Fitting a nanobody to a loop and helix of NUDT7

The residue to watch was an isoleucine on a target loop, just ahead of a helix, where several side chains of our starting nanobody converged. The target was NUDT7 from Lentibacillus, annotated as a peroxisomal coenzyme A diphosphatase. Every structure and binding change here was computed, with a model's rating of each predicted interface standing in for measurement.

The target sequence was: MLRAEELIKRVDQHSPSLLGKEHYREYGILIPLIMVKGEIHLLFEVRAMNMRSQPGDVCFPGGRMEDGDINPEACAVRETCEEIGLTPSQIHNIHKLGHVISEGRIIHLFTGFIPSEDPLNPDPGEVDHVFTAPLDYFMTTTPERYQVGFRAIPEKDFPLDLIQGGENYNWQKRYIEELFFKYEDKVIWGLTAYLITRLINIVKP

The starting nanobody was: QVQLVESGGGLVQAGGSLRLSCAASGSVSDIYYTGWYRQAPGKQRELVAAIFNDGRTDYADSVKGRFTLSRDNAKNTVYLQMNSLKPEDTAVYYCNVLYKKIYWGQGTQVTVSS

Backbone model:
Amino acid sequence: MLRAEELIKRVDQHSPSLLGKEHYREYGILIPLIMVKGEIHLLFEVRAMNMRSQPGDVCFPGGRMEDGDINPEACAVRETCEEIGLTPSQIHNIHKLGHVISEGRIIHLFTGFIPSEDPLNPDPGEVDHVFTAPLDYFMTTTPERYQVGFRAIPEKDFPLDLIQGGENYNWQKRYIEELFFKYEDKVIWGLTAYLITRLINIVKP
Amino acid sequence: QVQLVESGGGLVQAGGSLRLSCAASGSVSDIYYTGWYRQAPGKQRELVAAIFNDGRTDYADSVKGRFTLSRDNAKNTVYLQMNSLKPEDTAVYYCNVLYKKIYWGQGTQVTVSS
Repeated sequence: MLRAEELIKRVDQHSPSLLGKEHYREYGILIPLIMVKGEIHLLFEVRAMNMRSQPGDVCFPGGRMEDGDINPEACAVRETCEEIGLTPSQIHNIHKLGHVISEGRIIHLFTGFIPSEDPLNPDPGEVDHVFTAPLDYFMTTTPERYQVGFRAIPEKDFPLDLIQGGENYNWQKRYIEELFFKYEDKVIWGLTAYLITRLINIVKP
Repeated sequence: QVQLVESGGGLVQAGGSLRLSCAASGSVSDIYYTGWYRQAPGKQRELVAAIFNDGRTDYADSVKGRFTLSRDNAKNTVYLQMNSLKPEDTAVYYCNVLYKKIYWGQGTQVTVSS
């Protein structure tokens, strides 16, 4: 049986931390910036159609942290190099914007400039094709906004009789806002659109 | 393609020093960082120290002040100078580099006797 003085001692020795951090997956994402005819563009990937998740979706280069990634910047650099065929020295002015929390993920977000004069070499196993869109488009366009609602669906035999209200328990609804940018024939939404809004909030006057 | 060879491990008494080397060959001109990791028996592999292409260095708290990284660009070699070694530093030490992907060396044993 744990005594009060031992509990207090153990709690006093604990340094505050994110409790439950081990349940989060960590990712690095780089927003590639490229000069096109004297204007700043963002470079996007369209995911390969044979991918397990989100085939054909528009995204930035990035992926999950691996054991050999020293830090999230290294992860973002590695994924960018693998996916669009760059060497690390070709990515300039790498800057950490911060991190976002999304659906059990901690996503570390970076920007970096990539060369405009050499052709890219996207990995066809991960990338169907790449395209660019002007930064100014995103700075001057209001994205369309929609809500997605979530409702709790308890498992079979959930012990409703153990909670106040029983079968009439009022499960709190929650909503997330989904943003849509339409640029030419591309639809940019979900996490990618959200990350764009984070960048815009930082860089606009 | 990048190949890595670690060297410099061995047996040393507590309080002693060792210098590990991580020599890279092949397509080495654009290495982003070189990292040193270690894995003690029964433990997970942990980052010890890293040096980036721009000269930034990072050290685990457990080795700060005792371990120092340096780089010889002419030889494409990164050194880890380990001073004031302790028995808990006993591990297999691995280097890795990031070029277009992560490449690992085969490891070198460091044993610190009391």

Numbering ran sequentially along each chain, with no antibody scheme. That isoleucine was the target's Ile70, and the binder's Tyr33, Leu47, Ala50 and Phe52 lay against it. Nearby, the backbone of the target's Gly68 formed hydrogen bonds with the binder's Tyr33, Tyr37 and Asn96. The site continued along the helix carrying Glu73, Ala74, Val77 and Arg78, and on to Thr87, Pro88 and Ser89. Each mutant was built on the best design so far, the template, and compared with it.

The first mutant changed the binder's Asp30 to Tyr. In CDR1, the aspartate had rested on the target's Thr87 and hydrogen-bonded to Thr87 and Ser89. Predicted affinity fell. The model could not place the mutant with confidence, but a large ring may have been awkward at this edge of the site.

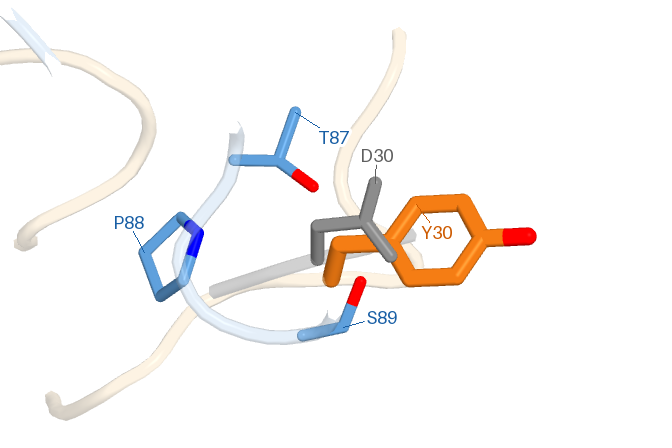
Asp30 to Tyr beside the target's Thr87, Pro88 and Ser89, with the old side chain gray, the new one orange and target residues blue. In every panel, a dashed line is a polar contact in that particular model; only those that persist from model to model count as bonds in the text.

Next came Tyr32 to Asp, also in CDR1. The tyrosine had hydrogen-bonded to the target's Glu73 and leaned on Val77 and Pro88. Predicted affinity decreased sharply, and no reliable pose emerged. Aspartate probably offered too little nonpolar surface, while bringing a negative charge near Glu73.

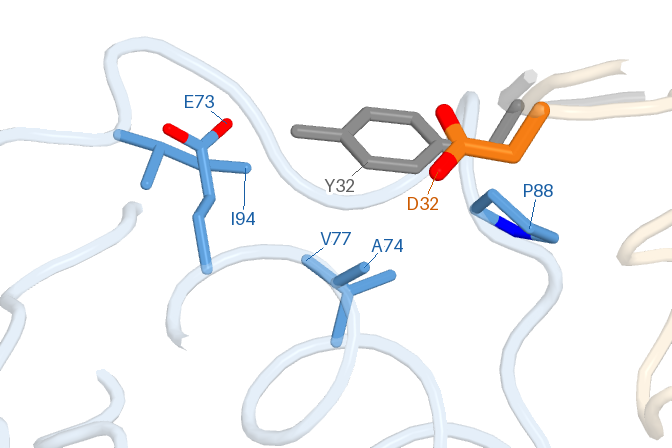
Tyr32 to Asp, with the target's Glu73, Ala74, Val77 and Pro88.

In CDR3 we had Ile102 to Leu, at a residue that sat against the target's Gly68, Asp69 and Arg78. The result was a large fall in predicted affinity, with an uncertain pose. Leucine has the same atoms as isoleucine but branches one carbon farther from the backbone, so shape was the likely issue.

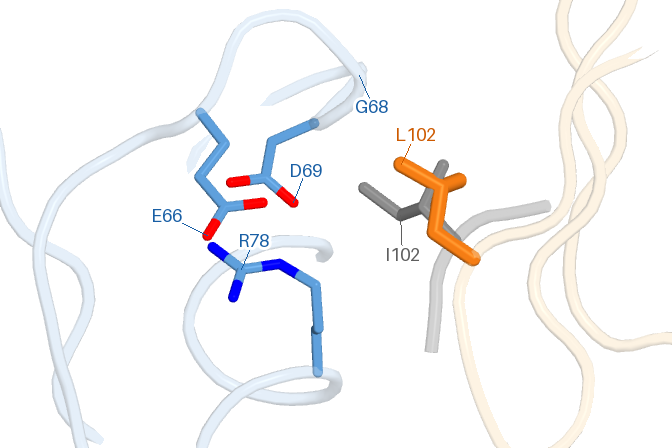
Ile102 to Leu, laid onto the template's pose, near the target's Gly68, Asp69 and Arg78.

Tyr33 to Leu replaced a CDR1 ring that covered the target's Ile70 and Ala74 and hydrogen-bonded to the Gly68 backbone. Predicted affinity fell steeply, and the model found no convincing arrangement. Leucine kept the hydrophobic character, but presumably could not supply the reach or the hydrogen bonding of tyrosine.

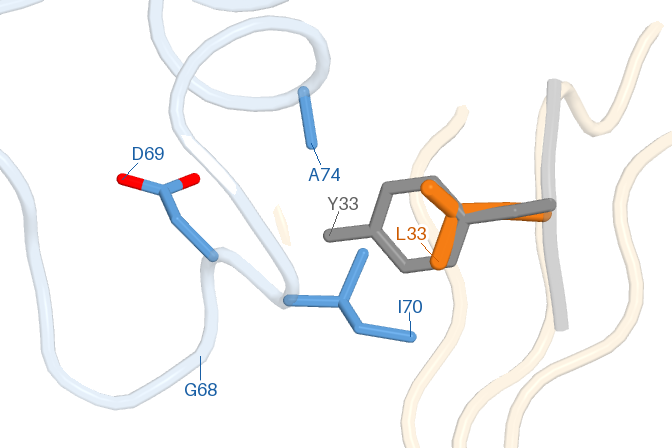
Tyr33 to Leu, with the target's Gly68, Ile70 and Ala74.

Asp30 to Ile returned us to the aspartate bonded to the target's Thr87 and Ser89. Here predicted affinity decreased greatly. There was no dependable pose to inspect, though a bulky, branched side chain may have suited this partly polar spot poorly.

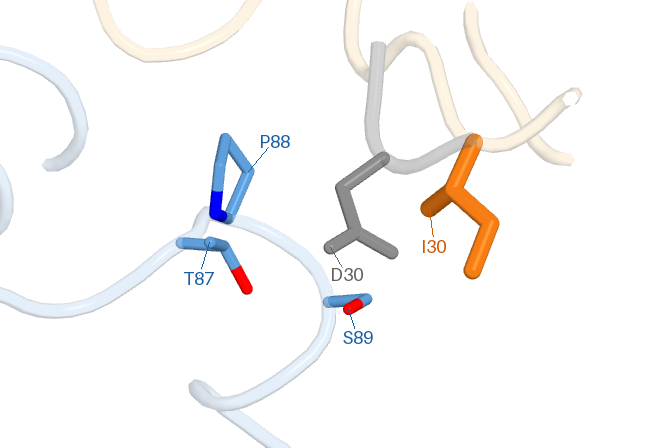
Asp30 to Ile, laid onto the template's pose, beside the target's Thr87, Pro88 and Ser89.

Asp30 to Glu kept the charge facing Thr87 and Ser89 and added one carbon. Predicted affinity fell. The glutamate touched and hydrogen-bonded to the target's Ser89 but lost Thr87, and the binder's Leu98 came away from Val77. The extra length seemed to disturb the fit, and the starting design remained the template.

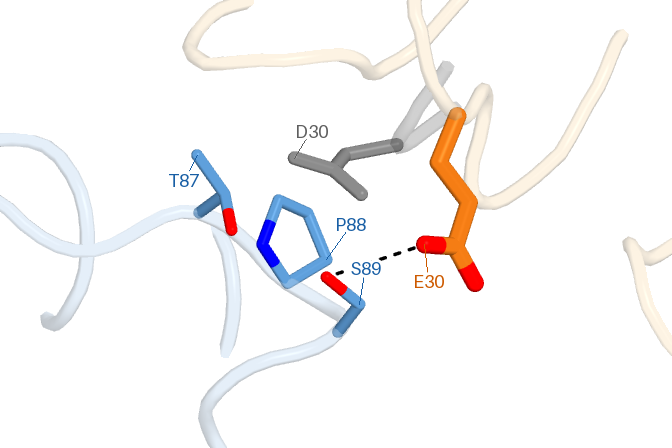
Asp30 to Glu, with the target's Thr87, Pro88 and Ser89.

The next mutant paired two CDR3 swaps, Leu98 to Thr and Tyr99 to Asp. The leucine had lain on the target's Val77 and Arg78, and the tyrosine on Thr87. Predicted affinity rose, and this became the template. Thr98 retained Arg78, while Asp99 met Pro88. Elsewhere in the binder, Asp30 gained contact with Pro88 and a hydrogen bond to the Ser89 backbone, and Tyr32 reached Ala74, although Lys100 left Thr87 and Ile102 left Asp69. Smaller CDR3 side chains may have let CDR1 settle closer, but neither swap could be credited alone.

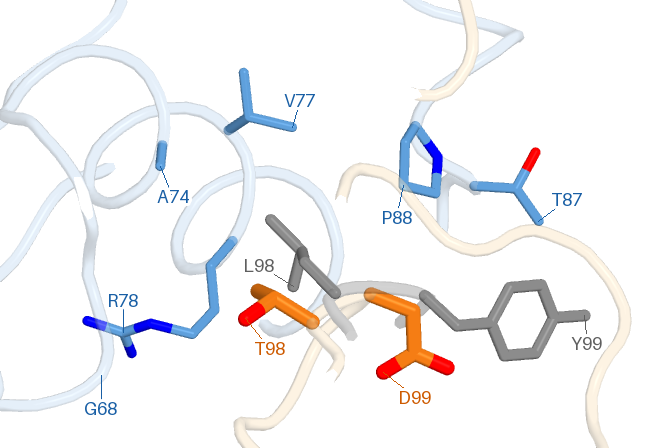
Leu98 to Thr and Tyr99 to Asp, with the target's Val77, Arg78, Thr87 and Pro88.

On that template came Asp30 to Glu together with Asn53 to Asp. Asp30 now lay along the target's Thr87, Pro88 and Ser89, while Asn53, in CDR2, only grazed Pro88 and Ser89. Predicted affinity decreased sharply, leaving the pose in doubt. Glu30 had already been unfavorable by itself, so we could not tell what the new charge at 53 contributed.

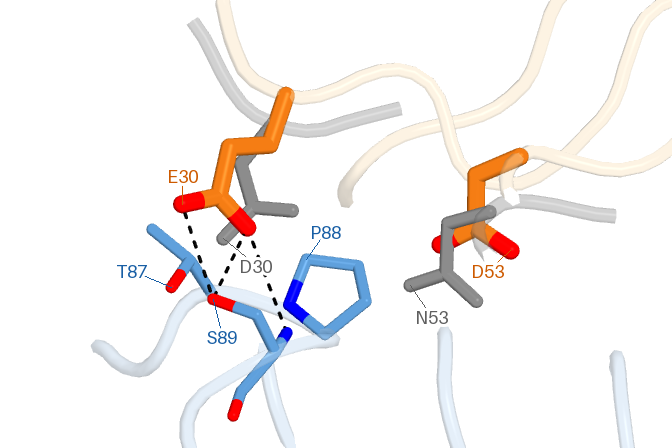
Asp30 to Glu and Asn53 to Asp, near the target's Thr87, Pro88 and Ser89.

Tyr32 to Trp and Tyr33 to Phe then altered both CDR1 rings. Tyr32 had bonded to the target's Glu73 and touched Ala74, Val77 and Pro88. Tyr33 had covered Ile70 and Ala74, with hydrogen bonds to the backbone of Gly68 and Ile70. Predicted affinity fell a long way, and no trustworthy pose appeared. The bulk of tryptophan, the hydroxyl missing from phenylalanine, or both could have been responsible.

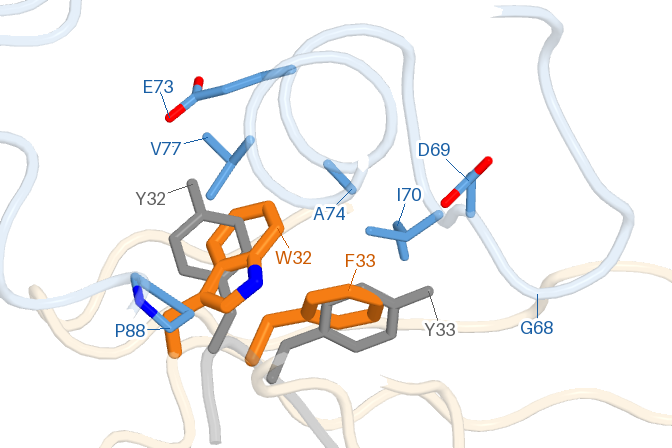
Tyr32 to Trp and Tyr33 to Phe, with the target's Gly68, Ile70, Glu73, Val77 and Pro88.

Asp30 to Met put a long, flexible side chain where aspartate had bonded to the target's Thr87 and Ser89 and touched Pro88. A large decrease in predicted affinity followed. Methionine kept only a contact with Thr87, apparently giving up the local fit without offering anything in exchange.

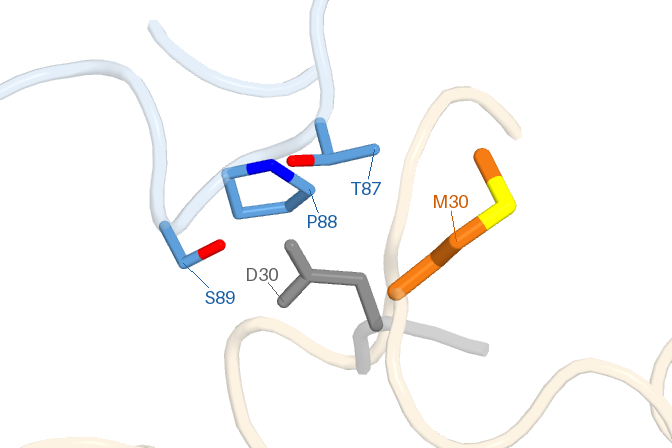
Asp30 to Met, beside the target's Thr87, Pro88 and Ser89.

Ile102 to Val removed one carbon from a side chain that, in this template, touched the target's Glu66, Gly68 and Arg78. Predicted affinity decreased. Valine reached only Gly68, which suggested that it had a suitable branch but too little length.

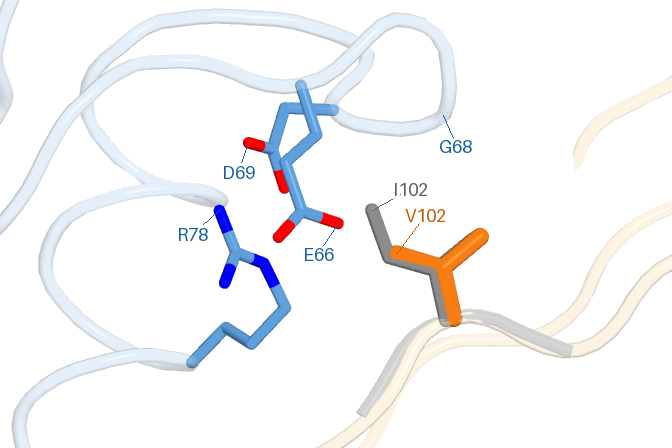
Ile102 to Val, with the target's Glu66, Gly68, Asp69 and Arg78.

Ile102 to Met offered the same patch of Glu66, Gly68 and Arg78 an unbranched chain. Predicted affinity fell heavily, and the placement was unreliable. Since valine had cost less than leucine or methionine, branching next to the backbone seemed to matter here.

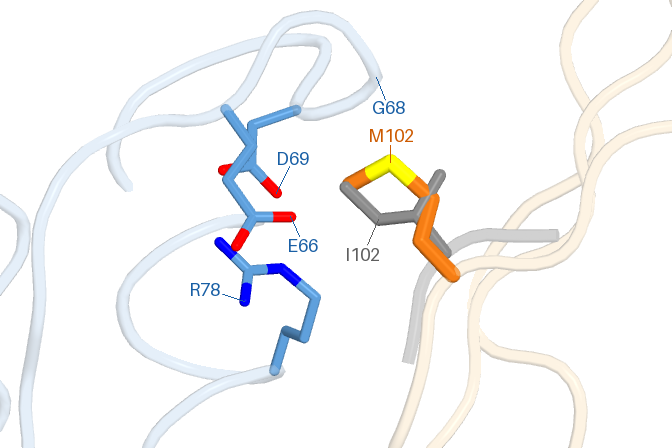
Ile102 to Met, near the target's Glu66, Gly68, Asp69 and Arg78.

With Tyr32 to Thr, we revisited the ring spanning the target's Glu73, Ala74, Val77 and Pro88. The decrease in predicted affinity was large, and the model settled on no clear pose. Like aspartate, threonine was probably too short and polar to cover this surface.

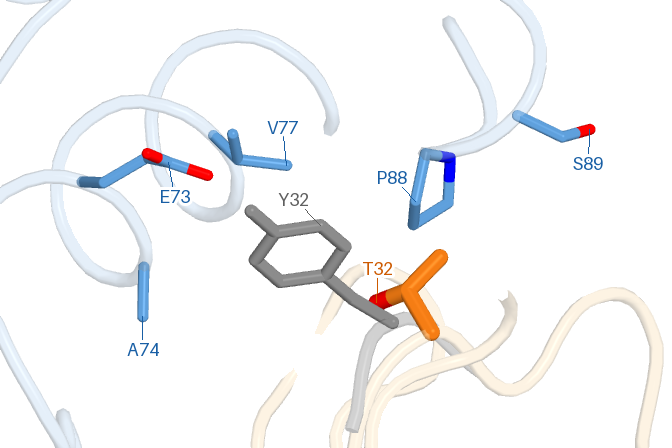
Tyr32 to Thr, laid onto the template's pose, with the target's Glu73, Val77 and Pro88.

Phe52 to Ile changed a CDR2 residue that rested on the target's Ile70. Predicted affinity increased, and the swap was carried forward. Ile52 still touched Ile70, while the binder's Tyr32 gained packing against Glu73 and its Tyr37 against Gly68. Perhaps the smaller hydrophobic side chain let its neighbors approach more closely.

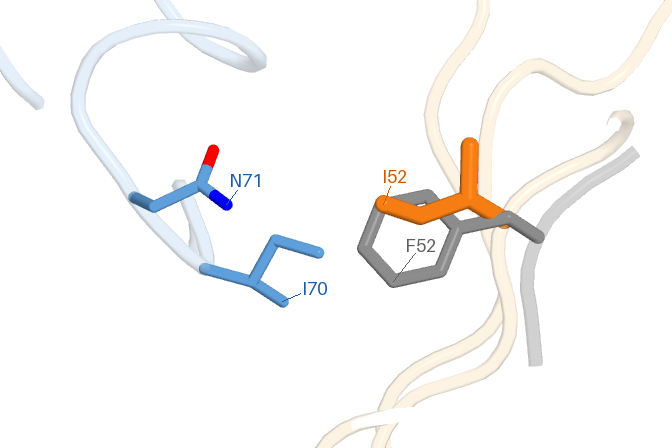
Phe52 to Ile, beside the target's Ile70 and Asn71.

Then came Tyr32 to Leu with Lys100 to Arg. The tyrosine had bonded to the target's Glu73 and touched Ala74, Val77 and Pro88, and the CDR3 lysine had lain against Cys81 and Glu82. Predicted affinity held about level, so the template stayed. Arg100 kept the lysine's partners, and Leu32 kept only Pro88. The binder's Tyr33 picked up Val77 and a hydrogen bond to Glu73, but lost its bond to Gly68. Its Ile52 left Ile70, and Asp30 lost the bond to the Ser89 backbone. Tyr33 may have compensated for the missing ring, which was evidently dispensable in this combination.

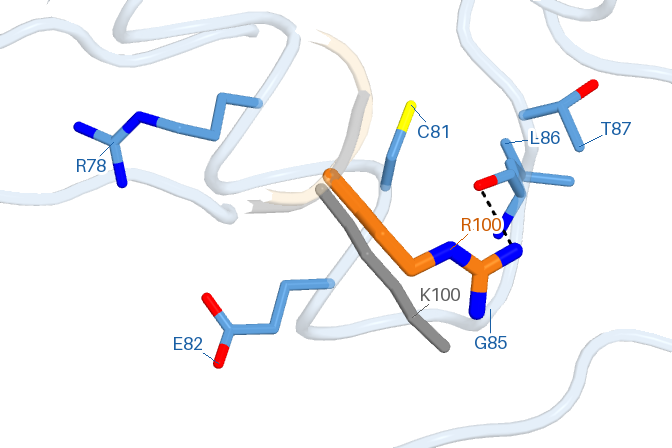
Lys100 to Arg, with the target's Arg78, Cys81, Glu82 and Gly85.

Asp30 to Pro again replaced the aspartate that ran along the target's Thr87, Pro88 and Ser89 and bonded to Thr87 and Ser89. Predicted affinity rose sharply, giving us a new template. Yet the proline made no persistent contact with the target. Instead, the binder's Tyr32 left Glu73 and Ala74 and gained Ser89, while Tyr33 packed against Glu73 and took over the hydrogen bond to it. Proline restricts the backbone, so it may have favored a better CDR1 shape, something the larger replacements could not offer. The aspartate's hydrogen bonds had not been essential.

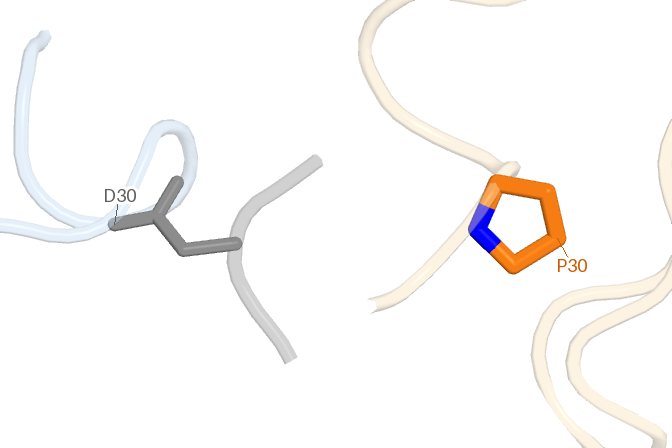
Asp30 to Pro, with the old binder laid onto the new pose and no target residue close enough to draw.

Arg56 to Lys and Asn96 to Ser came as a pair. The CDR2 arginine had formed a salt bridge with the target's Glu73, and the CDR3 asparagine a hydrogen bond with the Gly68 backbone. Predicted affinity fell steeply. Lys56 found no lasting partner and Ser96 hardly reached Gly68, though the binder's Tyr37 gained packing there. Both replacements seemed to lack the necessary reach or geometry, but their shares of the loss could not be separated.

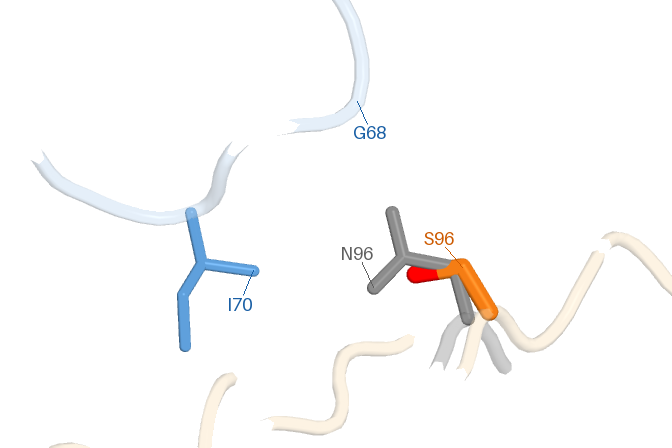
Asn96 to Ser, with the target's Gly68 and Ile70.

The best design overall therefore carried Pro30, Ile52, Thr98 and Asp99. Its predicted affinity was far above that of the start, and its interface was modelled with confidence.

Its sequence was: QVQLVESGGGLVQAGGSLRLSCAASGSVSPIYYTGWYRQAPGKQRELVAAIINDGRTDYADSVKGRFTLSRDNAKNTVYLQMNSLKPEDTAVYYCNVTDKKIYWGQGTQVTVSS

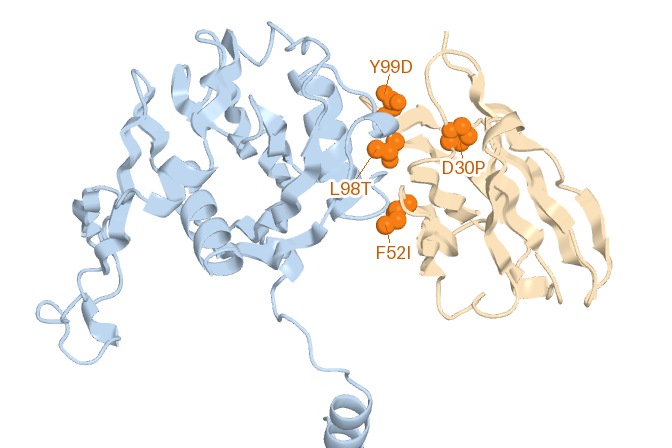
The final complex, with the target pale blue, the binder pale orange and the side chains that differ from the start as orange spheres.

So what did this target want from a binder? The predictions favored a nonpolar cover for the target's Ile70, supplied by the binder's Tyr33, Tyr37, Leu47 and Ala50. Isoleucine was preferred to phenylalanine at 52, even though it ended without a steady contact. The Gly68 backbone was served by hydrogen bonds from Tyr37 and Asn96, and Glu73 by Tyr33 and the salt bridge from Arg56. Position 102 favored isoleucine's particular length and branching against Gly68, Asp69 and Arg78. Position 32 suited a sizeable hydrophobic side chain on Pro88, the small Thr98 and Asp99 did well as a pair, and position 30 favored proline, probably for loop shape.

The predictions argued against long or bulky side chains at 30, short polar ones at 32, leucine at 33, and leucine, methionine or valine at 102. They also disfavored Trp32 with Phe33, and Lys56 with Ser96. On this surface, even a conservative-looking swap could carry a large cost in predicted affinity.